The target is the bacterial HTH-type transcriptional regulator SarZ.

Target sequence: MTKTKKSSNLTLDKQICFSLYSASNAMGRAYRPLLKELDLTYLQYIVMMVLWQHSTMNVKELGSKIHLDSGTLTPLLKRLETKCLINRLRSKEDERVMIISLTVDGRDLQHQAEQVPNEMLCKARMTMEELVALKQGCDLLLANLNNQ

Starting minibinder: SEEELRRAAYEVVRLLRQSPERGLEFVEGVEDPKMREQLRKLARIAIKLGPESMSPSDIELIVLYALSQ

Co-folded model of the target and the binder:
């Protein structure tokens, strides 16, 4: 048993966390020109995609779906409300529950976003096999870390 | 149609979990040549990655990719 160990493996090119960090940043850069036409940040776009699929949702449920805590989510929702894309209303059944719903403008924005997924697939230049393997790897890592 | 492709994609993966032969047989029976080719690509990917490991969201990603091509 050694009492000290040299840290020879602490280089960026050996770190999976740096690969994820770098890829995530690069994806953000690639989304930026596409989302500029929608006047959305990436996180705002993620929220809108959930609402385009589900129309209405309580804030807690939304946070769980996109893996954001309320401290990050609340300012983002206020910004979307200021843009007139969503409404934030207290539930009539339980005023402790905040309900998020699309406005007409929020629903109509979906048509302008229609090409974003296809454009990103073109930019990625990955095979379908590579995309699915990447997704499965990310999904597994997330599940394992969330069980900590 | 999109809905037909989606339903066929789920069926292909379900059959591949039983055996590769069952899934490939279904694919070759598809009448629409364009859809048949799309499902061949799906089947090849699912076999390579393991059809048991394919989640519903994985299948939806493949459908999205196929529709974008």
């Amino acid at each position: 048993m050694t009492k000290t160990k040299k840290s020879s493996n602490l280089t960026l090119d050996k770190q999976i966390c740096f690969s994820l960090y770098s890829a995530s940043n690069a994806m953000g850069r690639a989304y930026r020109p596409l989302l500029k036409e929608l006047d959305l940040t990436y996180l705002q776009y993620i929220v809108m995609m959930v609402l385009w699929q589900h129309s209405t949702m309580n804030v807690k449920e939304l946070g769980s779906k996109i893996h954001l805590d309320s401290g990050t989510l609340t300012p983002l929702l206020k910004r979307l409300e200021t843009k007139c894309l969503i409404n934030r209303l207290r539930s009539k059944e339980d005023e402790r529950v905040m309900i998020i719903s699309l406005t007409v403008d929020g629903r109509d924005l979906q048509h302008q976003a229609e090409q974003v997924p296809n454009e990103m697939l073109c930019k990625a230049r990955m095979t379908m096999e590579e995309l699915v393997a990447l997704k499965q790897g990310c999904d597994l890592l997330l599940a394992n870390l969330n069980n900590q | 149609s999109e809905e037909e492709l989606r339903r066929a994609a789920y069926e292909v993966v379900r059959l591949l979990r039983q055996s590769p032969e069952r899934g490939l047989e279904f694919v070759e029976g598809v009448e629409d040549p364009k859809m048949r080719e799309q499902l061949r690509k799906l089947a090849r990917i699912a076999i390579k990655l393991g059809p048991e490991s394919m989640s519903p969201s994985d299948i939806e990603l493949i459908v999205l990719y196929a529709l974008s091509q």

Nothing here rests on a binding measurement: every structure and every outcome is a computed prediction.

## Lys41 to Glu and Ser53 to Lys

If Lys41 is changed to Glu and Ser53 to Lys, the binder is predicted to bind the target better. Lys41, in the binder's third helix, has no steady contact with SarZ, whereas Glu41 rests against the target's Met128. Binder position 53 lies in a loop and makes a backbone hydrogen bond to the target's Gln136 with either serine or lysine.

The new contact could explain the gain, but the edits arrive together, so neither can claim the credit. Both carry forward, and this mutant becomes the current lead.

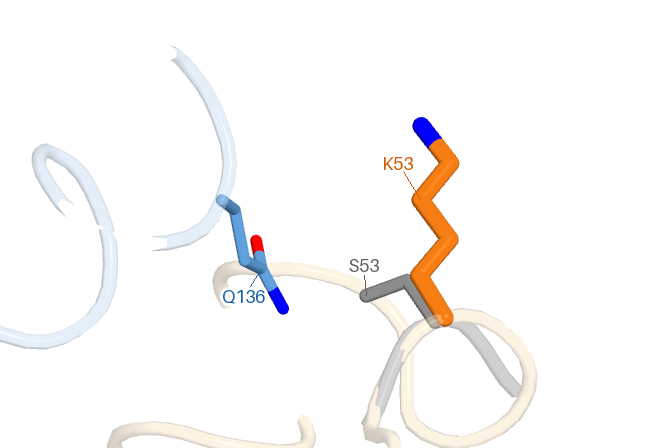
Ser53 to Lys beside the target's Gln136, with the old side chain in gray, the new one in orange and the target residue in blue. In every panel, a dashed line is a polar contact in that particular model; the text follows the consensus of the predictions, so the two can differ.

## Ile62 to Met

Ile62 to Met, in the binder's fourth helix, is predicted to strongly favor binding. Both side chains sit against the target's Met128 and Val132. Nearby, the binder's Met54 gains a contact with that valine, while the binder's Asp58 loses its own.

Methionine is longer and more flexible than isoleucine, and it has no branch next to the backbone, so it may mold itself better to the same hydrophobic surface. Met62 joins the current lead.

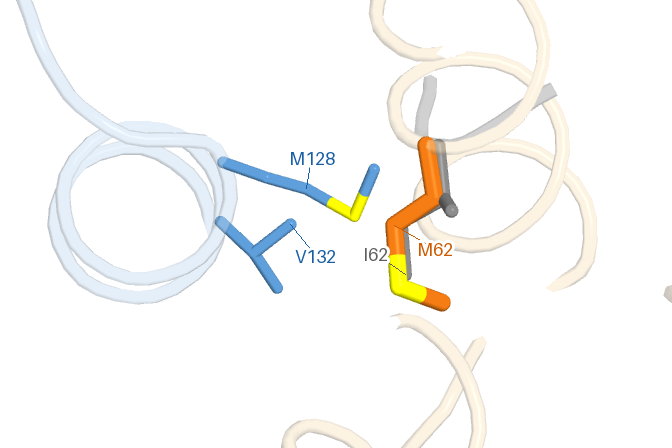
Ile62 to Met, with the target's Met128 and Val132.

## Asp58 to Asn

It would seem that Asp58 to Asn leaves predicted affinity much lower. From the binder's fourth helix, Asp58 forms a salt bridge with the target's Lys135 and lies against the target's Gln136, to which it also hydrogen bonds. It has one apparent drawback: the target's Asp139, also negative, is close by.

Asparagine has nearly the same shape but no charge. It touches the target's Val132 and Gln136, yet the salt bridge and hydrogen bond are gone. Those interactions appear to be worth far more than relief from the like charge, and the current lead keeps Asp58.

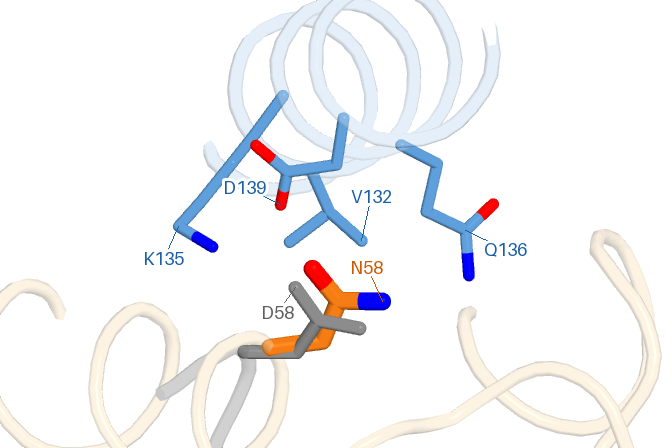
Asp58 to Asn among the target's Val132, Lys135, Gln136 and Asp139.

## Asp58 to Gln

The next edit is Asp58 to Gln, and computed affinity worsens sharply. Like asparagine, glutamine meets the target's Val132 and Gln136 without reproducing the salt bridge or hydrogen bond. The neighboring binder loop also lets go: Lys53 loses its backbone hydrogen bond to the target's Gln136, and Met54 comes off the target's Val132.

Extra reach does not seem to make a neutral amide a substitute for the carboxylate. The edit is dropped.

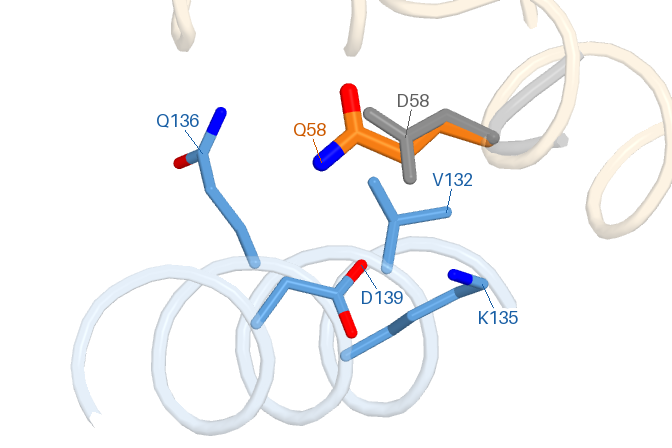
Asp58 to Gln, shown with the target's Val132, Lys135, Gln136 and Asp139.

## Ser57 to Gln

In the Ser57 to Gln mutant, modelled binding is diminished. Ser57, in the binder's fourth helix, hydrogen bonds to the target's Lys135, the same lysine that pairs with the binder's Asp58. Glutamine only grazes it.

Glutamine can form hydrogen bonds too, but its polar group sits farther from the backbone. The short serine probably places its hydroxyl at a more useful distance, and it stays in the current lead.

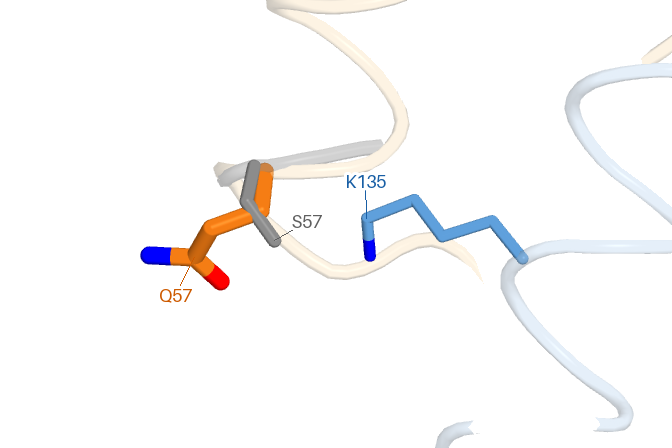
Ser57 to Gln next to the target's Lys135.

## Met54 to Ile

If Met54 is changed to Ile, the binder is expected to bind about equally well. Methionine reaches from the binder's loop to the target's Val132. Isoleucine gives up that contact and just brushes the target's Gln136, while the binder's Asp58 settles against the valine.

Either the rearrangement compensates, or the methionine contact contributes little to begin with. With no clear gain, the current lead retains Met54.

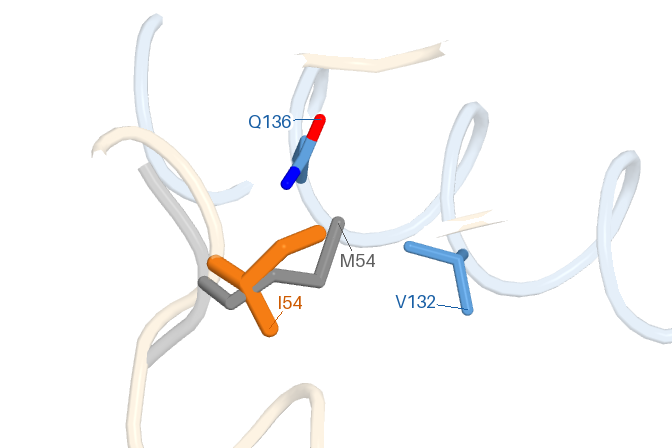
Met54 to Ile, with the target's Val132 and Gln136.

## Leu64 to Ile

Leu64 to Ile, farther along the binder's fourth helix, has a roughly neutral influence on predicted binding. Leucine lies against the target's Leu121, and isoleucine makes only glancing contact there. The binder's Asp58 again picks up the target's Val132.

These side chains have the same size and differ in where they branch. The result suggests that this part of the interface tolerates a looser hydrophobic fit. The edit is not carried forward.

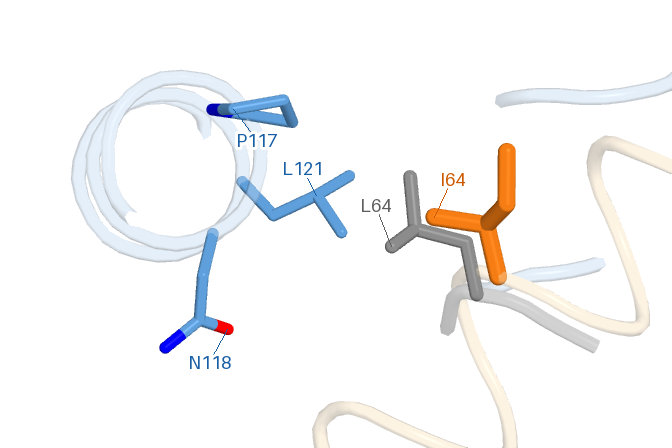
Leu64 to Ile near the target's Pro117, Asn118 and Leu121.

## Leu61 to Tyr

Leu61 to Tyr appears to leave computed affinity far lower. Leu61 projects from the binder's fourth helix and nestles among the target's Leu131, Val132 and Lys135. Tyrosine keeps those partners, but other binder residues shift. Met54 loses the target's Val132, and Leu64 loses the target's Leu121. The binder's Tyr65 takes up contact with that leucine and gives up a hydrogen bond to the backbone of the target's Met126.

A likely reading is that the aromatic ring is too bulky for a space that suits leucine, so the surrounding interface has to adjust. The current lead keeps Leu61.

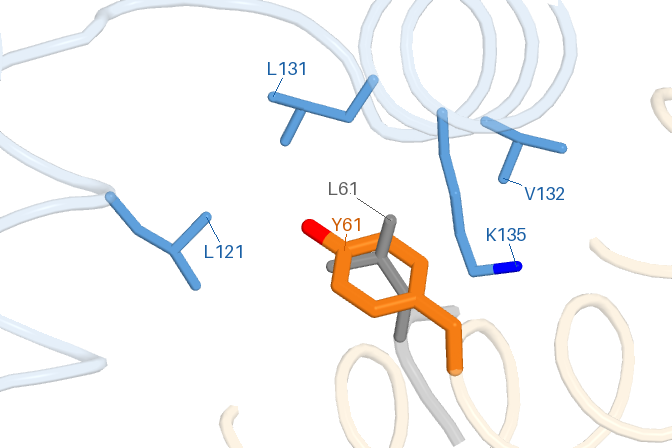
Leu61 to Tyr among the target's Leu121, Leu131, Val132 and Lys135.

## Leu42 to Lys and Leu49 to Ala

This mutant combines Leu42 to Lys and Leu49 to Ala, both in the binder's third helix. Predicted affinity worsens greatly. Leu42 hardly reaches the target's Met128, and lysine makes fuller contact with it. Leu49 covers the target's Val132, whereas alanine leaves that residue and only skims the target's Gln136. The binder's Ile45 gains a contact with the valine.

The loss could come from removing hydrophobic bulk at position 49, from introducing a charge at position 42, or from both. This mutant cannot separate the causes, and neither edit is kept.

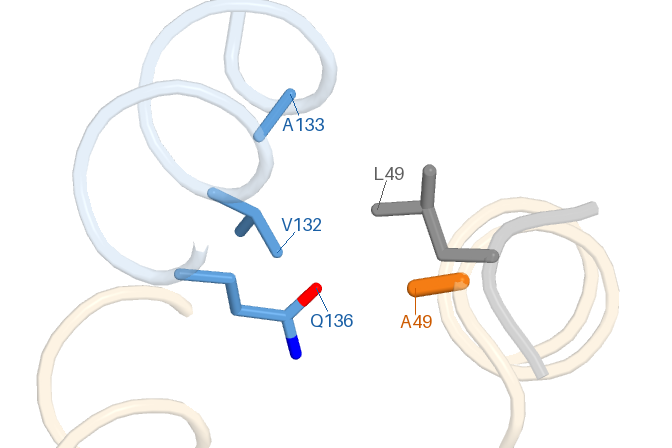
Leu49 to Ala, with the target's Val132, Ala133 and Gln136.

## Leu61 to Glu

With Leu61 changed to Glu, modelled binding is greatly diminished. Leucine's close fit gives way to faint contacts with the target's Leu121, Leu131 and Lys135, although the binder's Asp58 gains the target's Val132. No salt bridge appears between the new glutamate and the lysine.

A charged group is costly to bury among hydrophobic residues. Together with the tyrosine mutant, this suggests that the site needs both a nonpolar side chain and a suitable size. Leu61 stays.

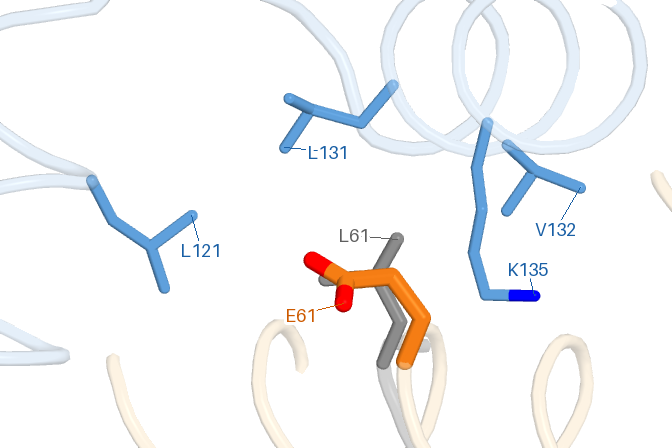
Leu61 to Glu, shown with the target's Leu121, Leu131, Val132 and Lys135.

## Leu49 to Arg

If Leu49 is changed to Arg, the binder is predicted to bind about as well as before. Arginine leaves the target's Val132, lies along the target's Ala133 and Gln136, and hydrogen bonds to the glutamine. Meanwhile, the binder's Ile45 gains contact with the valine and the binder's Met54 loses it.

Leucine is therefore not essential here. A long side chain can apparently trade one set of contacts for another, an option alanine lacks. The current lead is unchanged.

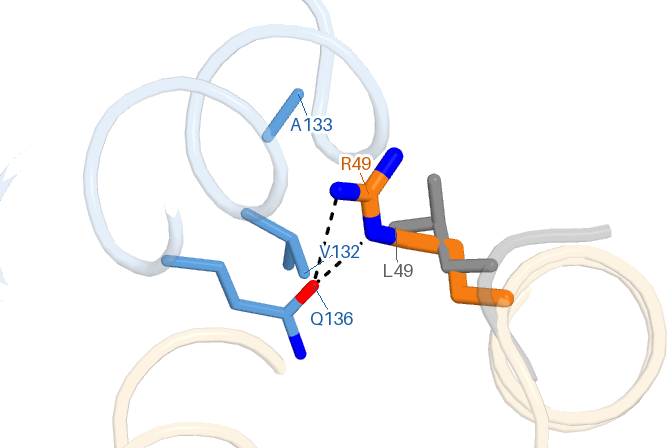
Leu49 to Arg beside the target's Val132, Ala133 and Gln136.

## Ser57 to Met

Ser57 to Met disfavors binding in the prediction. The hydrogen bond to the target's Lys135 disappears, and methionine offers only a passing touch in return.

Polar glutamine and nonpolar methionine lose the same bond and both fare worse, which supports the idea that the small, well-placed hydroxyl is what matters. Ser57 remains in the current lead.

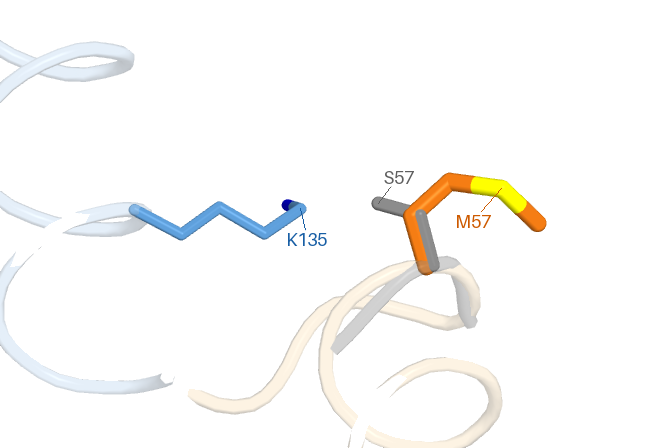
Ser57 to Met, with the target's Lys135.

## Asp58 to His

It would seem that Asp58 to His leaves predicted affinity lower. Histidine leans on the target's Lys135 and Gln136, but lacks the salt bridge to the first and the hydrogen bond to the second. It hydrogen bonds instead to the target's Asp139.

Turning that unfavorable neighbor into a partner may be why histidine costs less than asparagine or glutamine. Still, every replacement tried here loses aspartate's polar interactions and falls behind, so Asp58 is retained.

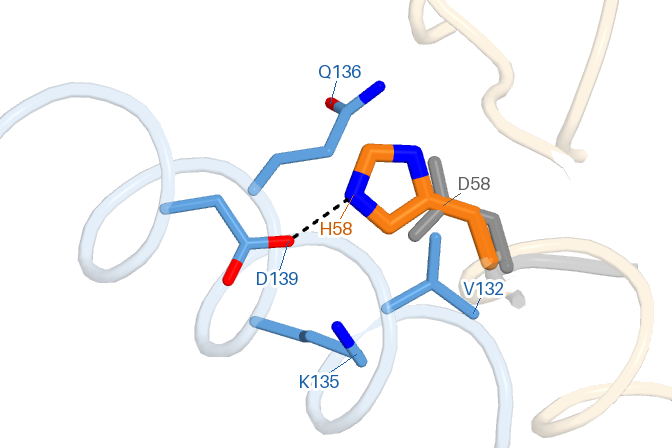
Asp58 to His among the target's Val132, Lys135, Gln136 and Asp139.

## Lys48 to Ile

Next comes Lys48 to Ile, and computed affinity worsens. Lys48, in the binder's third helix, runs alongside the target's Glu129 and forms a salt bridge with it. Isoleucine still touches the glutamate but cannot pair with its charge.

The missing salt bridge is the likely cause, and a new contact between the binder's Asp58 and the target's Val132 does not make up the difference. The current lead keeps Lys48.

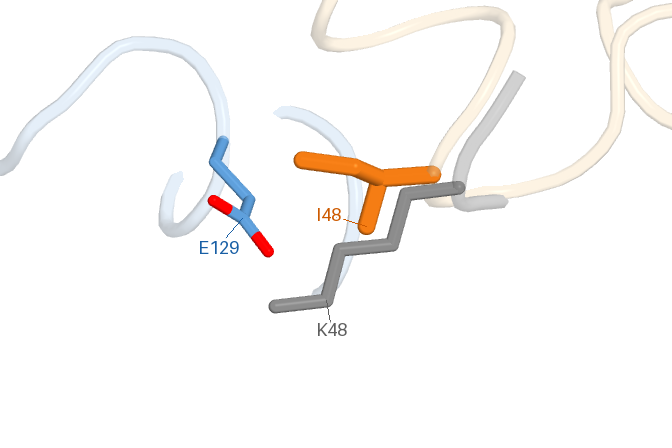
Lys48 to Ile next to the target's Glu129.

## Ile45 to Val

In the Ile45 to Val mutant, predicted binding is enhanced. From the binder's third helix, either side chain meets the target's Met128 and Glu129. The only added contact is between the binder's Asp58 and the target's Val132, and that also appears in mutants that tie or lose, so the contacts do not explain the gain.

Valine is one carbon smaller and may let the helix sit more comfortably, though this is conjecture. Val45 becomes part of the current lead.

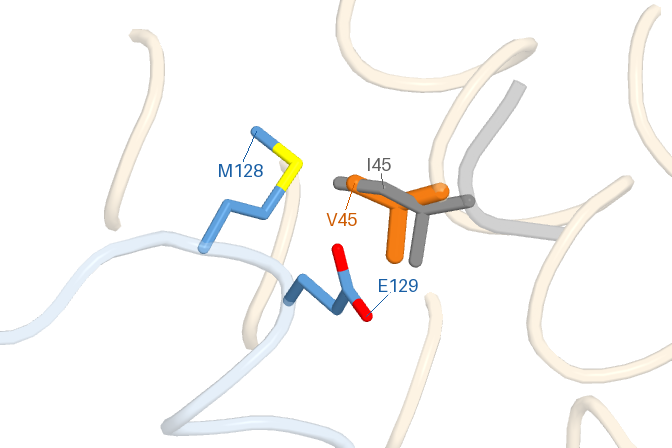
Ile45 to Val, with the target's Met128 and Glu129.

## Leu42 to Val

If Leu42 is changed to Val, the binder is expected to bind about as well as the current lead. Valine sits against the target's Met128, which leucine only brushes.

The fuller contact brings no clear benefit, suggesting that touching this methionine from position 42 adds little. The edit is not kept.

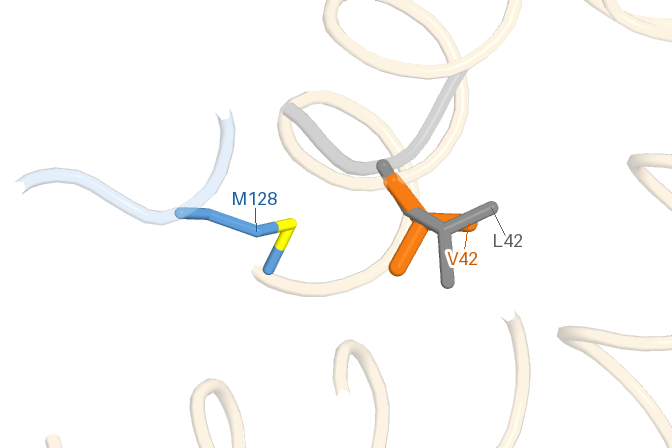
Leu42 to Val beside the target's Met128.

## What the predictions favor

The best design overall carries Lys41 to Glu, Ile45 to Val, Ser53 to Lys and Ile62 to Met. It is predicted to bind far better than the starting design, and its interface is modelled with confidence.

Final sequence: SEEELRRAAYEVVRLLRQSPERGLEFVEGVEDPKMREQLRELARVAIKLGPEKMSPSDIELMVLYALSQ

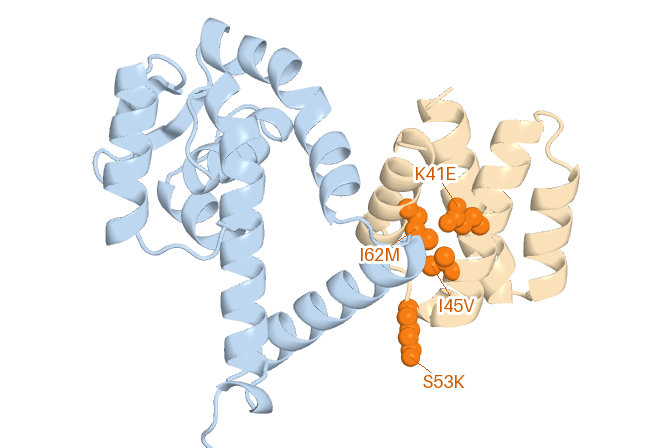
The whole final complex, with the target in pale blue, the binder in pale orange and the side chains that differ from the start as orange spheres.

Against SarZ, the predictions favor well-fitted hydrophobic side chains over the target's Met128, Leu131 and Val132. On the binder, that means leucine at 61, methionine in preference to isoleucine at 62, and valine in preference to isoleucine at 45. The binder's Tyr65 extends this surface and hydrogen bonds to the backbone of the target's Met126, although no mutant tests it directly.

Around that center, they favor specific polar partners: the binder's Asp58 for the target's Lys135 and Gln136, its Ser57 for the same lysine, and its Lys48 for the target's Glu129. The binder's Glu41 and Lys53 are supported only as a pair. There is more freedom at binder positions 42, 49, 54 and 64, which accept valine, arginine, isoleucine and isoleucine, respectively, with little predicted change.

The edits to avoid in the binder are a bulky ring or an acid at 61, replacing the aspartate at 58, a long side chain at 57, removing the positive charge at 48, and combining lysine at 42 with alanine at 49.